Minibinder design against a Cytophagales DinB-like domain-containing protein

The target is a DinB-like domain-containing protein from Cytophagales.

Target sequence: MKNSLIKQFDLTLDIRNNVLKSLEQEDILFKIPESFNNHILWNAGHLMATHQMLLYSFSGSKERLDADFIKKYAKGTIPEEGVNQNDLVYVKENLIASVNQAKQDYESGYFGAYKSLTTSFGTTLASVEDAVQYIVLHEAMHYGQIKMLEKLLI

Starting binder sequence: HRRYRRLTDAERAEVAAELRAARDGDGRLKLSSLIEKARRPGNAERMLRYLKENPSEFEASEIAYIFRAAAVVLGERRFLEAVLELFR

Here is the predicted structure of the unmutated complex.
């Protein structure tokens, strides 16, 4: 694995560790401020869903996470009403583990031929390696949104 | 070492004026204008800092646009470092 790719997985892990710390504040995770369409838990789940889709679904590979979870937190969704303790547990259990699994899957040749896509940023992803790089950006943006939600909910 | 540095009053006033100037006639933030403002040296970071200091001034879509403008200008590595440092 190239050094640049190792760094990109490590940056994603760094973001995921910070997100885990935010999930310790359980009393605010499912609150939606008036000017928002989602909450902290949704943003954390969305990191996981997008990671699975961009690395696994678009490489013709079987996702490692539950298909219903991926669908629930995919781009364009909004949170279900109320608290979902089962989803919180699932996110806490898999946030770090899913990145480590993706590193292993990359090194073992698990990912198939990549189906090119253009992101909402106008970036074309043509390989798993392009996706790993883009994921760092996507996760940093959602981490920033999680921190903004925290500031609003105190 | 890990202390968050607040914007000075002058920096806040300048960023506030730039964000107002980035709105169209309907009051919507324009992504192209935000990117233009963010290209000024050090300004992407100041815009992010302003956002952190004034979280209730913005709707979710505006926050996303400000992050997006900063990300376009800084690139993935610098944007990640800025966000991690700012929100620690």
């Amino acid at each position: 694995m190239k050094n640049s790719l190792i760094k990109q997985f490590d940056l994603t892990l760094d973001i995921r560790n910070n997100v885990l710390k935010s999930l310790e504040q359980e009393d605010i995770l499912f609150k939606i401020p008036e000017s928002f369409n989602n909450h902290i838990l949704w943003n954390a789940g969305h990191l996981m869903a997008t990671h699975q889709m961009l690395l696994y679904s678009f490489s013709g590979s079987k996702e490692r996470l539950d298909a219903d979870f991926i669908k629930k937190y995919a781009k364009g969704t909004i949170p279900e009403e109320g608290v979902n303790q089962n989803d919180l547990v699932y996110v806490k259990e898999n946030l770090i583990a899913s990145v480590n699994q993706a590193k292993q899957d990359y090194e073992s040749g698990y990912f198939g031929a990549y189906k090119s896509l253009t992101t909402s940023f106008g970036t074309t992803l043509a390989s798993v390696e392009d996706a790993v790089q883009y994921i760092v950006l996507h996760e940093a943006m959602h981490y920033g949104q999680i921190k903004m939600l925290e500031k609003l909910l105190i | 070492h890990r202390r968050y540095r607040r914007l000075t009053d002058a920096e806040r006033a300048e960023v506030a004026a730039e964000l107002r100037a980035a709105r169209d006639g309907d009051g919507r933030l324009k992504l192209s204008s935000l990117i233009e403002k963010a290209r000024r040296p050090g300004n992407a970071e100041r815009m992010l800092r302003y956002l952190k200091e004034n979280p209730s001034e913005f709707e979710a879509s505006e926050i996303a646009y400000i992050f997006r403008a900063a990300a376009v200008v800084l690139g993935e590595r610098r944007f990640l470092e800025a966000v991690l440092e700012l929100f620690r």

All structures and outcomes described here are computed predictions, and none is a laboratory measurement.

The first candidate carries R88L at the binder's C-terminus, where the arginine has no lasting contact with the target. It is predicted to bind far worse than the starting design, which remains the current lead. The leucine only grazes target N18 and Y143, while binder P55 loses target K151 and binder L80 loses target A140. The new hydrophobic group seems to find little to cover, and may shift how the binder sits.

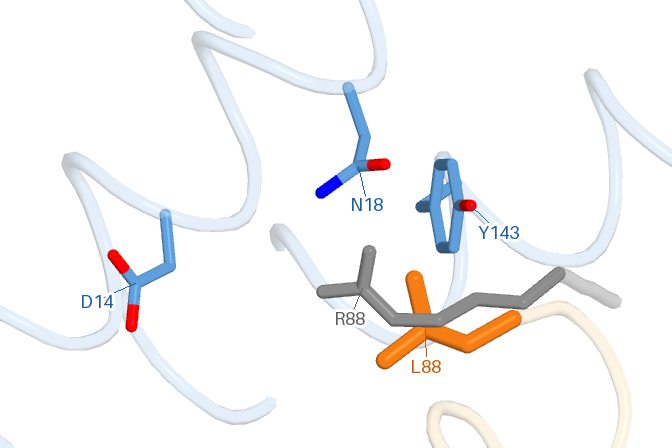
R88L beside target D14, N18 and Y143; close-ups show the old side chain in gray, the new one in orange and target residues in blue. Throughout, dashed lines are the polar contacts of just the one model drawn; only those that persist from model to model count as bonds in the text.

L84R replaces a leucine in binder helix 5 that rests against target Y143. Predicted binding is far worse, and the mutation is dropped. The arginine forms a salt bridge with target D14 but gives up the tyrosine. An exposed ion pair is probably poor compensation for hydrophobic contact with that ring.

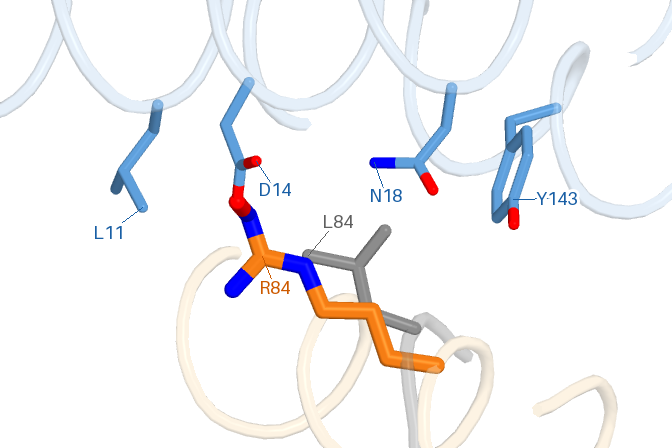
L84R with target L11, D14, N18 and Y143.

The next candidate combines A60M and R68L in binder helix 4. A60 makes a backbone-to-backbone hydrogen bond with target S35 and touches target F36, while R68 hydrogen bonds to the backbone of target S120 and lies against target F121 and M141. The pair is predicted to bind far worse and is discarded. The binder cannot be placed reliably on the target, so there are no new contacts to interpret, and neither mutation can be singled out.

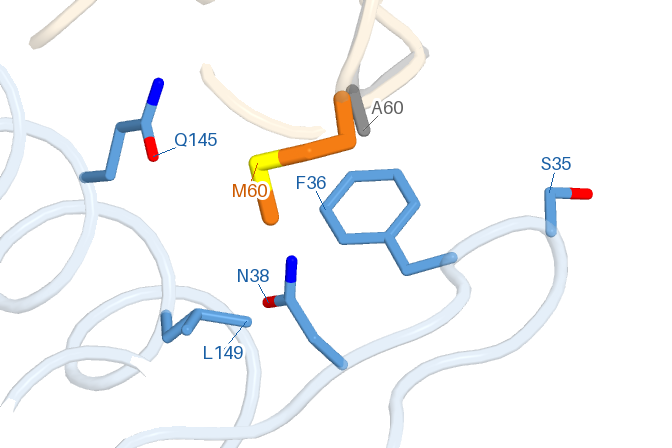
A60M with target S35, F36, N38, Q145 and L149.

R68D changes the same arginine alone, with its contacts to target S120, F121 and M141. This candidate is also predicted to bind far worse, leaving the current lead in place. Aspartate keeps only F121, and binder E76 loses its packing against target Q133. A short, charged side chain likely cannot cover this nonpolar patch as the long stem of arginine does.

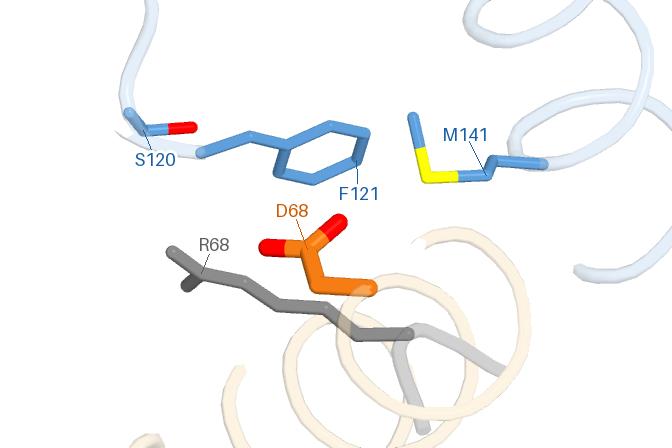
R68D with target S120, F121 and M141.

A64T alters a helix 4 alanine that just brushes target M141 and Q145. The candidate is predicted to bind better and becomes the current lead. Threonine hydrogen bonds to Q145, and the backbone of binder A60 now bonds to that glutamine too. Binder R77 also ceases to sit near the like charge of target K7. The gain plausibly comes from giving the Q145 amide polar partners while adding little bulk.

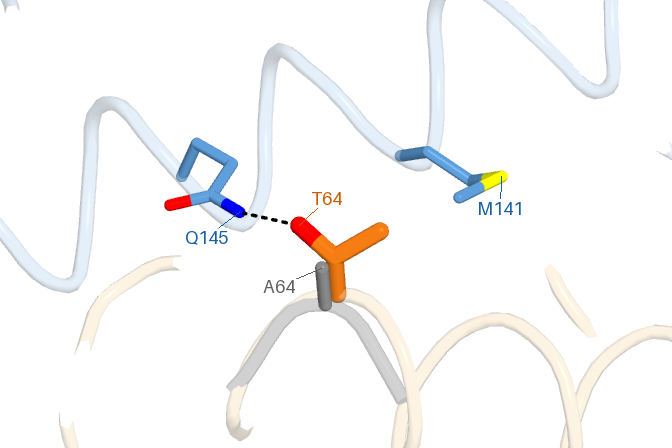
A64T with target M141 and Q145.

S56R and R68L are tried together. Binder S56 is a loop residue at the edge of target L152, and R68 contacts target S120, F121 and M141. The combination is predicted to bind far worse and is not kept. R56 settles against L152, and L68 retains F121 and M141 without the hydrogen bond to S120. Both candidates containing R68L fare poorly, which casts suspicion on leucine here, but each also carries another mutation.

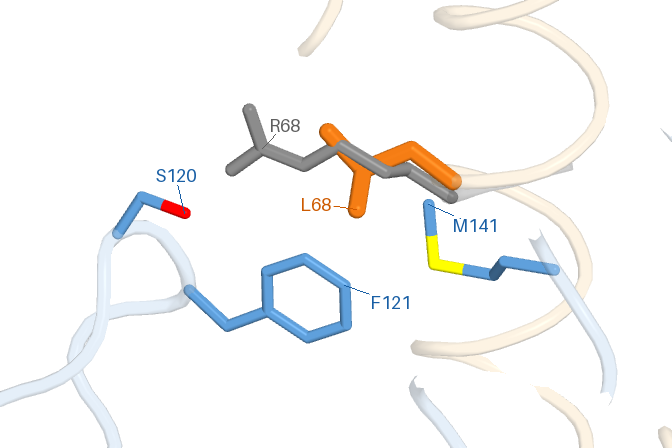
R68L with target S120, F121 and M141.

R77G removes a helix 5 side chain that only skims target L11. Predicted binding is about the same, so the current lead keeps R77. Glycine makes no persistent contact with the target, and the arginine appears to contribute little to the interface.

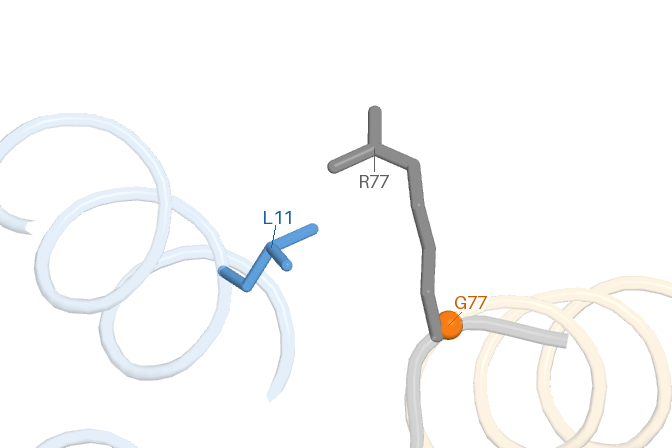
R77G with target L11.

E76Q swaps an acid for its amide in helix 5, where the glutamate hydrogen bonds to target Q133 and lies against both it and target L137. This candidate is predicted to bind better and takes over as the current lead, with A64T retained. Q76 hydrogen bonds to target Q8 and the backbone of Q133, and touches target V136. Binder E59 gains contact with target S35 and binder F67 with target M148, while binder L80 loses target A140. A neutral side chain may be easier to accommodate beside these nonpolar residues, and an amide can donate hydrogen bonds where a carboxylate cannot.

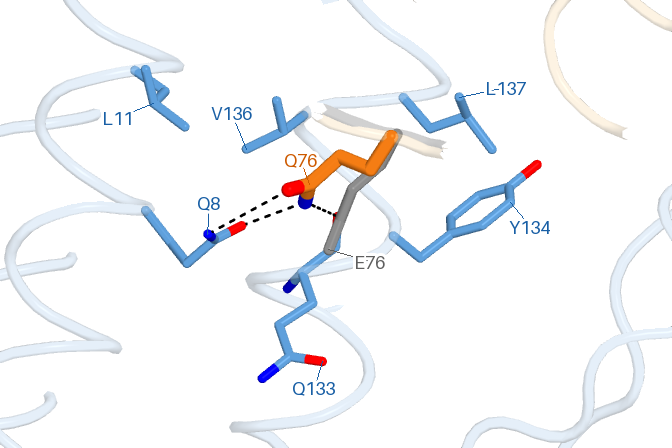
E76Q with target Q8, L11, Q133, Y134, V136 and L137.

I63T puts a smaller, polar residue in place of a helix 4 isoleucine that contacts target F36, Q145 and M148. The candidate is predicted to bind about as well as the current lead and is not carried forward. Threonine keeps only Q145. Binder E59 also loses target S35, and the backbone of binder A60 loses its bond to Q145. The contacts do not explain why these losses cost so little.

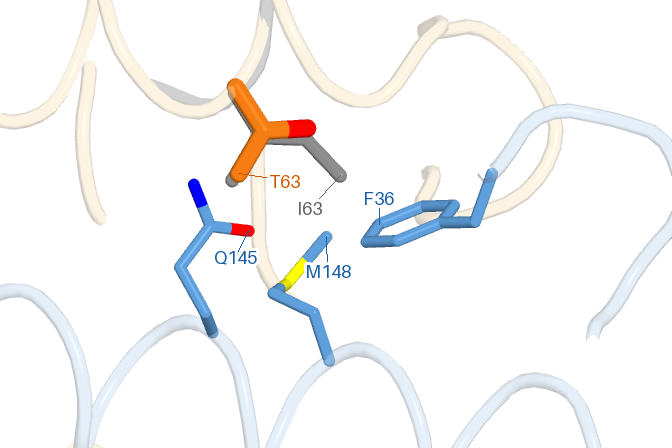
I63T with target F36, Q145 and M148.

E59R and A60Q change neighboring residues where a binder loop enters helix 4. E59 rests against target S35, while A60 touches target F36 and bonds through its backbone to target S35 and Q145. Together they are predicted to bind better, and both join the current lead. Q60 keeps the S35 bond and the F36 contact, and hydrogen bonds to target N38, Q145 and the backbone of N37. R59 only grazes S35, and binder F67 loses target M148. The glutamine's polar network is an appealing explanation, but neither mutation is tested alone, and the charge reversal at 59 may also matter.

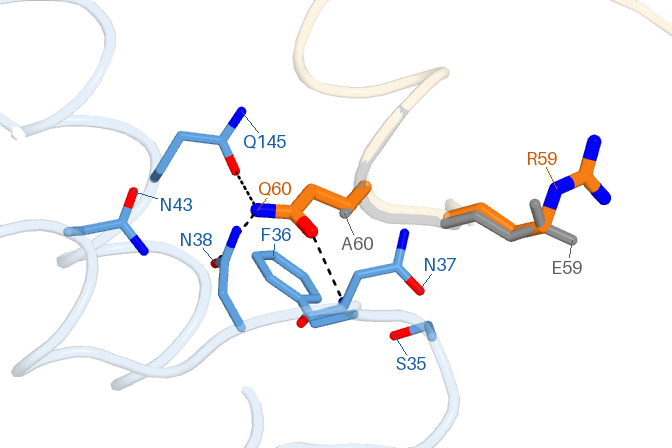
A60Q and E59R with target S35, F36, N37, N38, N43 and Q145.

L51Y enlarges a helix 3 leucine that sits against target M148. It is predicted to bind worse, and the leucine stays. Tyrosine still reaches M148, but the surrounding contacts rearrange. Binder P55 gains M148, the backbone of binder K52 bonds to target K151, and binder I63 trades M148 for target Q145. Binder T64 loses its hydrogen bond to Q145, and binder F67 loses that residue as well. The larger ring may nudge helix 4 out of its favored position.

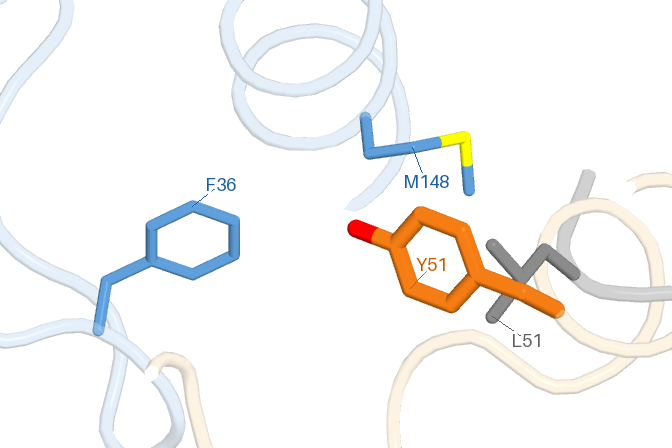
L51Y with target F36 and M148.

K37A and K52A trim two binder lysines. K37, in helix 2, has no regular contact with the target, and K52, in helix 3, now only brushes target M148 and K151. Predicted binding is essentially unchanged, and neither mutation is adopted. A37 remains out of contact, A52 stays marginal, and binder F87 picks up K151. Both lysines seem peripheral to the interface.

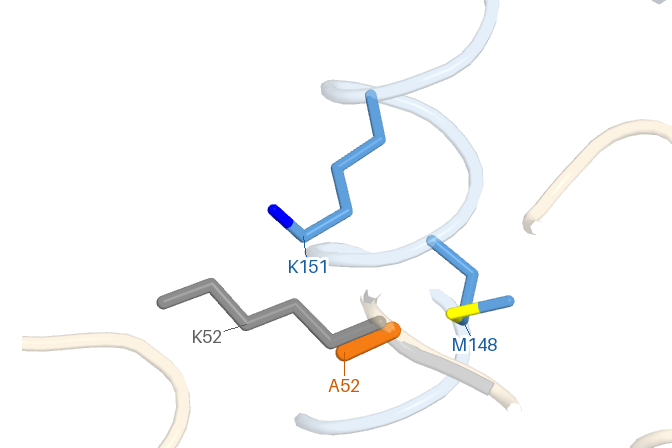
K52A with target M148 and K151.

I63V shortens the binder isoleucine, which in the current lead touches target F36 and M148. The candidate is predicted to bind about equally well, so I63 remains. Valine keeps both contacts, and binder F67 regains M148. Taken with the threonine result, this suggests that the position tolerates smaller beta-branched residues.

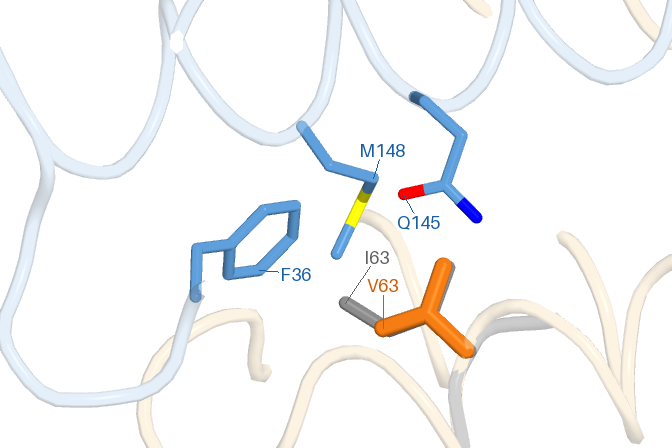
I63V with target F36, Q145 and M148.

R68M replaces the helix 4 arginine, which in the current lead lies against target F121 and M141 but no longer bonds to target S120. There is no clear change in predicted binding, and the arginine is kept. Methionine preserves both contacts, so a long, flexible side chain seems to matter more than a positive charge. That would fit the poor results with the shorter aspartate and leucine, although those come from earlier leads and leucine is never tested alone.

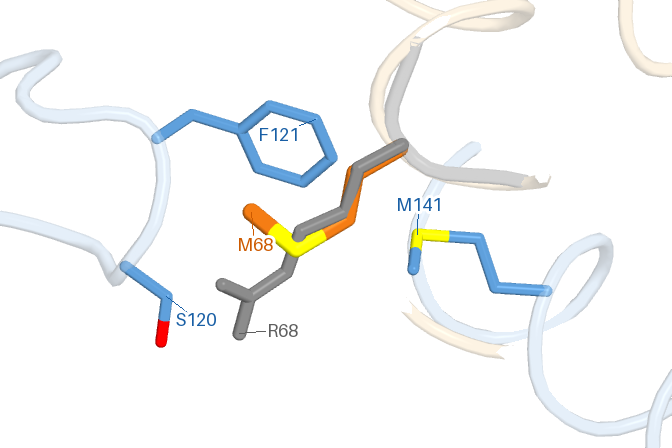
R68M with target S120, F121 and M141.

Another candidate pairs R68M with R77E. Binder R68 covers target F121 and M141, and binder R77 lightly touches target L11. The pair is predicted to bind much like the current lead, which stands. M68 again holds both contacts, and E77 forms a salt bridge with target K7. Binder Q76 gains packing against target Q133, while binder A71 loses target L137. Since R68M alone is also neutral, the salt bridge appears to add little, perhaps because it is exposed to water.

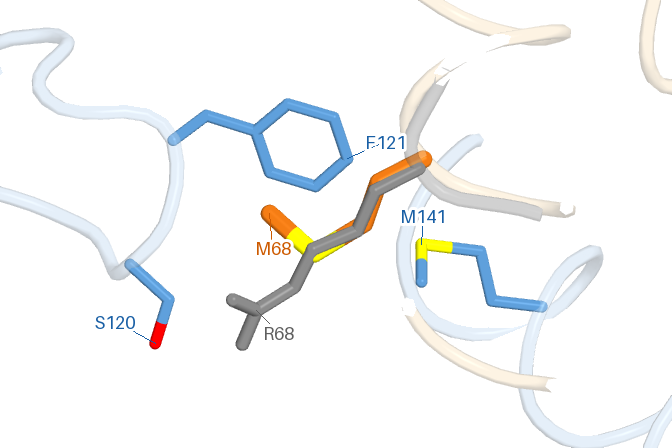
R68M with target S120, F121 and M141, in the candidate that also carries R77E.

Q76S shortens the binder glutamine that hydrogen bonds to target Q8 and the Q133 backbone and touches target V136. Predicted binding stays about level, and Q76 is retained. Serine loses these contacts and rests against target L137 instead, while binder F67 loses target M141 and binder A71 loses L137. The glutamine's hydrogen bonds thus look dispensable, and the earlier gain from E76Q may owe more to removing the negative charge.

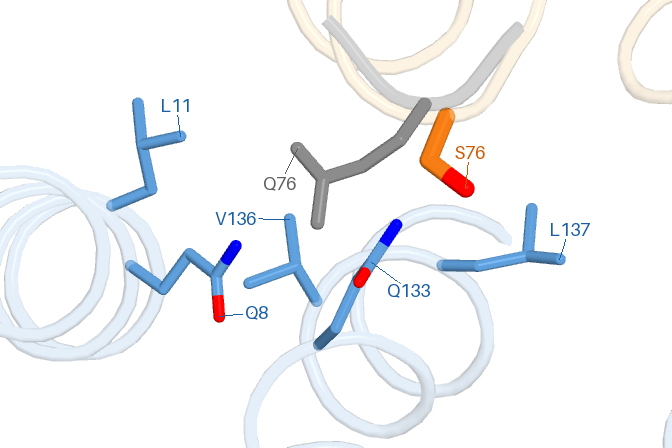
Q76S with target Q8, L11, Q133, V136 and L137.

F67L replaces a helix 4 phenylalanine that lies over target M141, G144 and Q145. The candidate is predicted to bind about the same and is not adopted. Leucine keeps M141 and G144 but loses Q145. Hydrophobic cover over this part of the target helix seems sufficient, with no need for an aromatic ring.

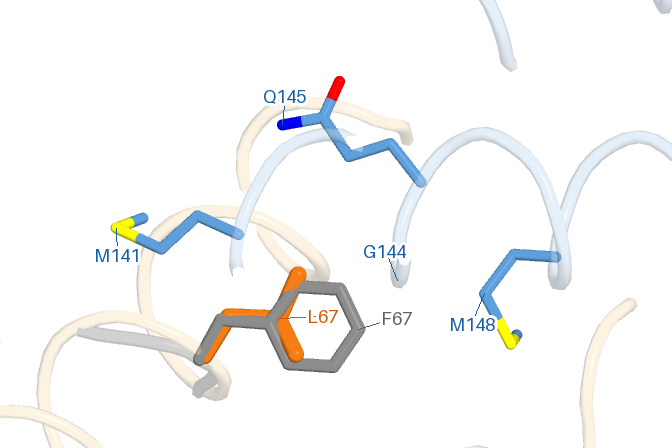
F67L with target M141, G144, Q145 and M148.

The best design overall carries E59R, A60Q, A64T and E76Q. It is predicted to bind far better than the starting design, and its interface is modelled with confidence.

Final binder sequence: HRRYRRLTDAERAEVAAELRAARDGDGRLKLSSLIEKARRPGNAERMLRYLKENPSEFRQSEITYIFRAAAVVLGQRRFLEAVLELFR

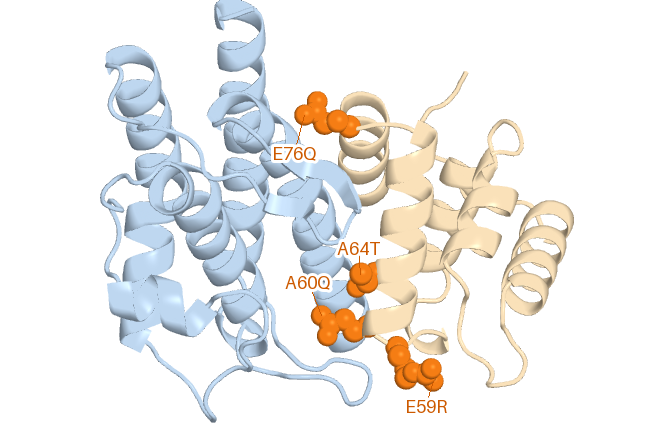
The whole final complex, with the target in pale blue, the binder in pale orange and side chains that differ from the start as orange spheres.

The predictions favor a binder that lays hydrophobic side chains along the target helix running from Q133 to L152. From binder helix 4, I63 covers target F36 and M148, F67 covers target M141, G144 and Q145, and A71 meets target F121 and L137. From helix 5, F79 covers target L137, A140 and M141, V83 and L84 meet target Y143, F87 reaches target K147 and M148, and L80 extends to target L11 and I15. Binder L51 and P55 contact target M148, K151 and L152. Several of these positions are never varied, so their roles rest on contacts alone. Valine or threonine is tolerated at 63, and leucine at 67.

Beside this surface, the predictions favor neutral polar residues on the binder: threonine at 64 for target Q145, glutamine at 60 (tested only with R59) for Q145 and the target's S35 to N38 loop, and glutamine or serine at 76. Binder position 68 suits a long arginine or methionine over target F121 and M141, while 37, 52 and 77 appear permissive. The predictions disfavor aspartate at 68, glutamate at 76, tyrosine at 51, arginine at 84 and leucine at 88, and leave leucine at 68 suspect. Neither new salt bridge, to target K7 or D14, improves predicted binding, so hydrophobic contact is best not traded for one.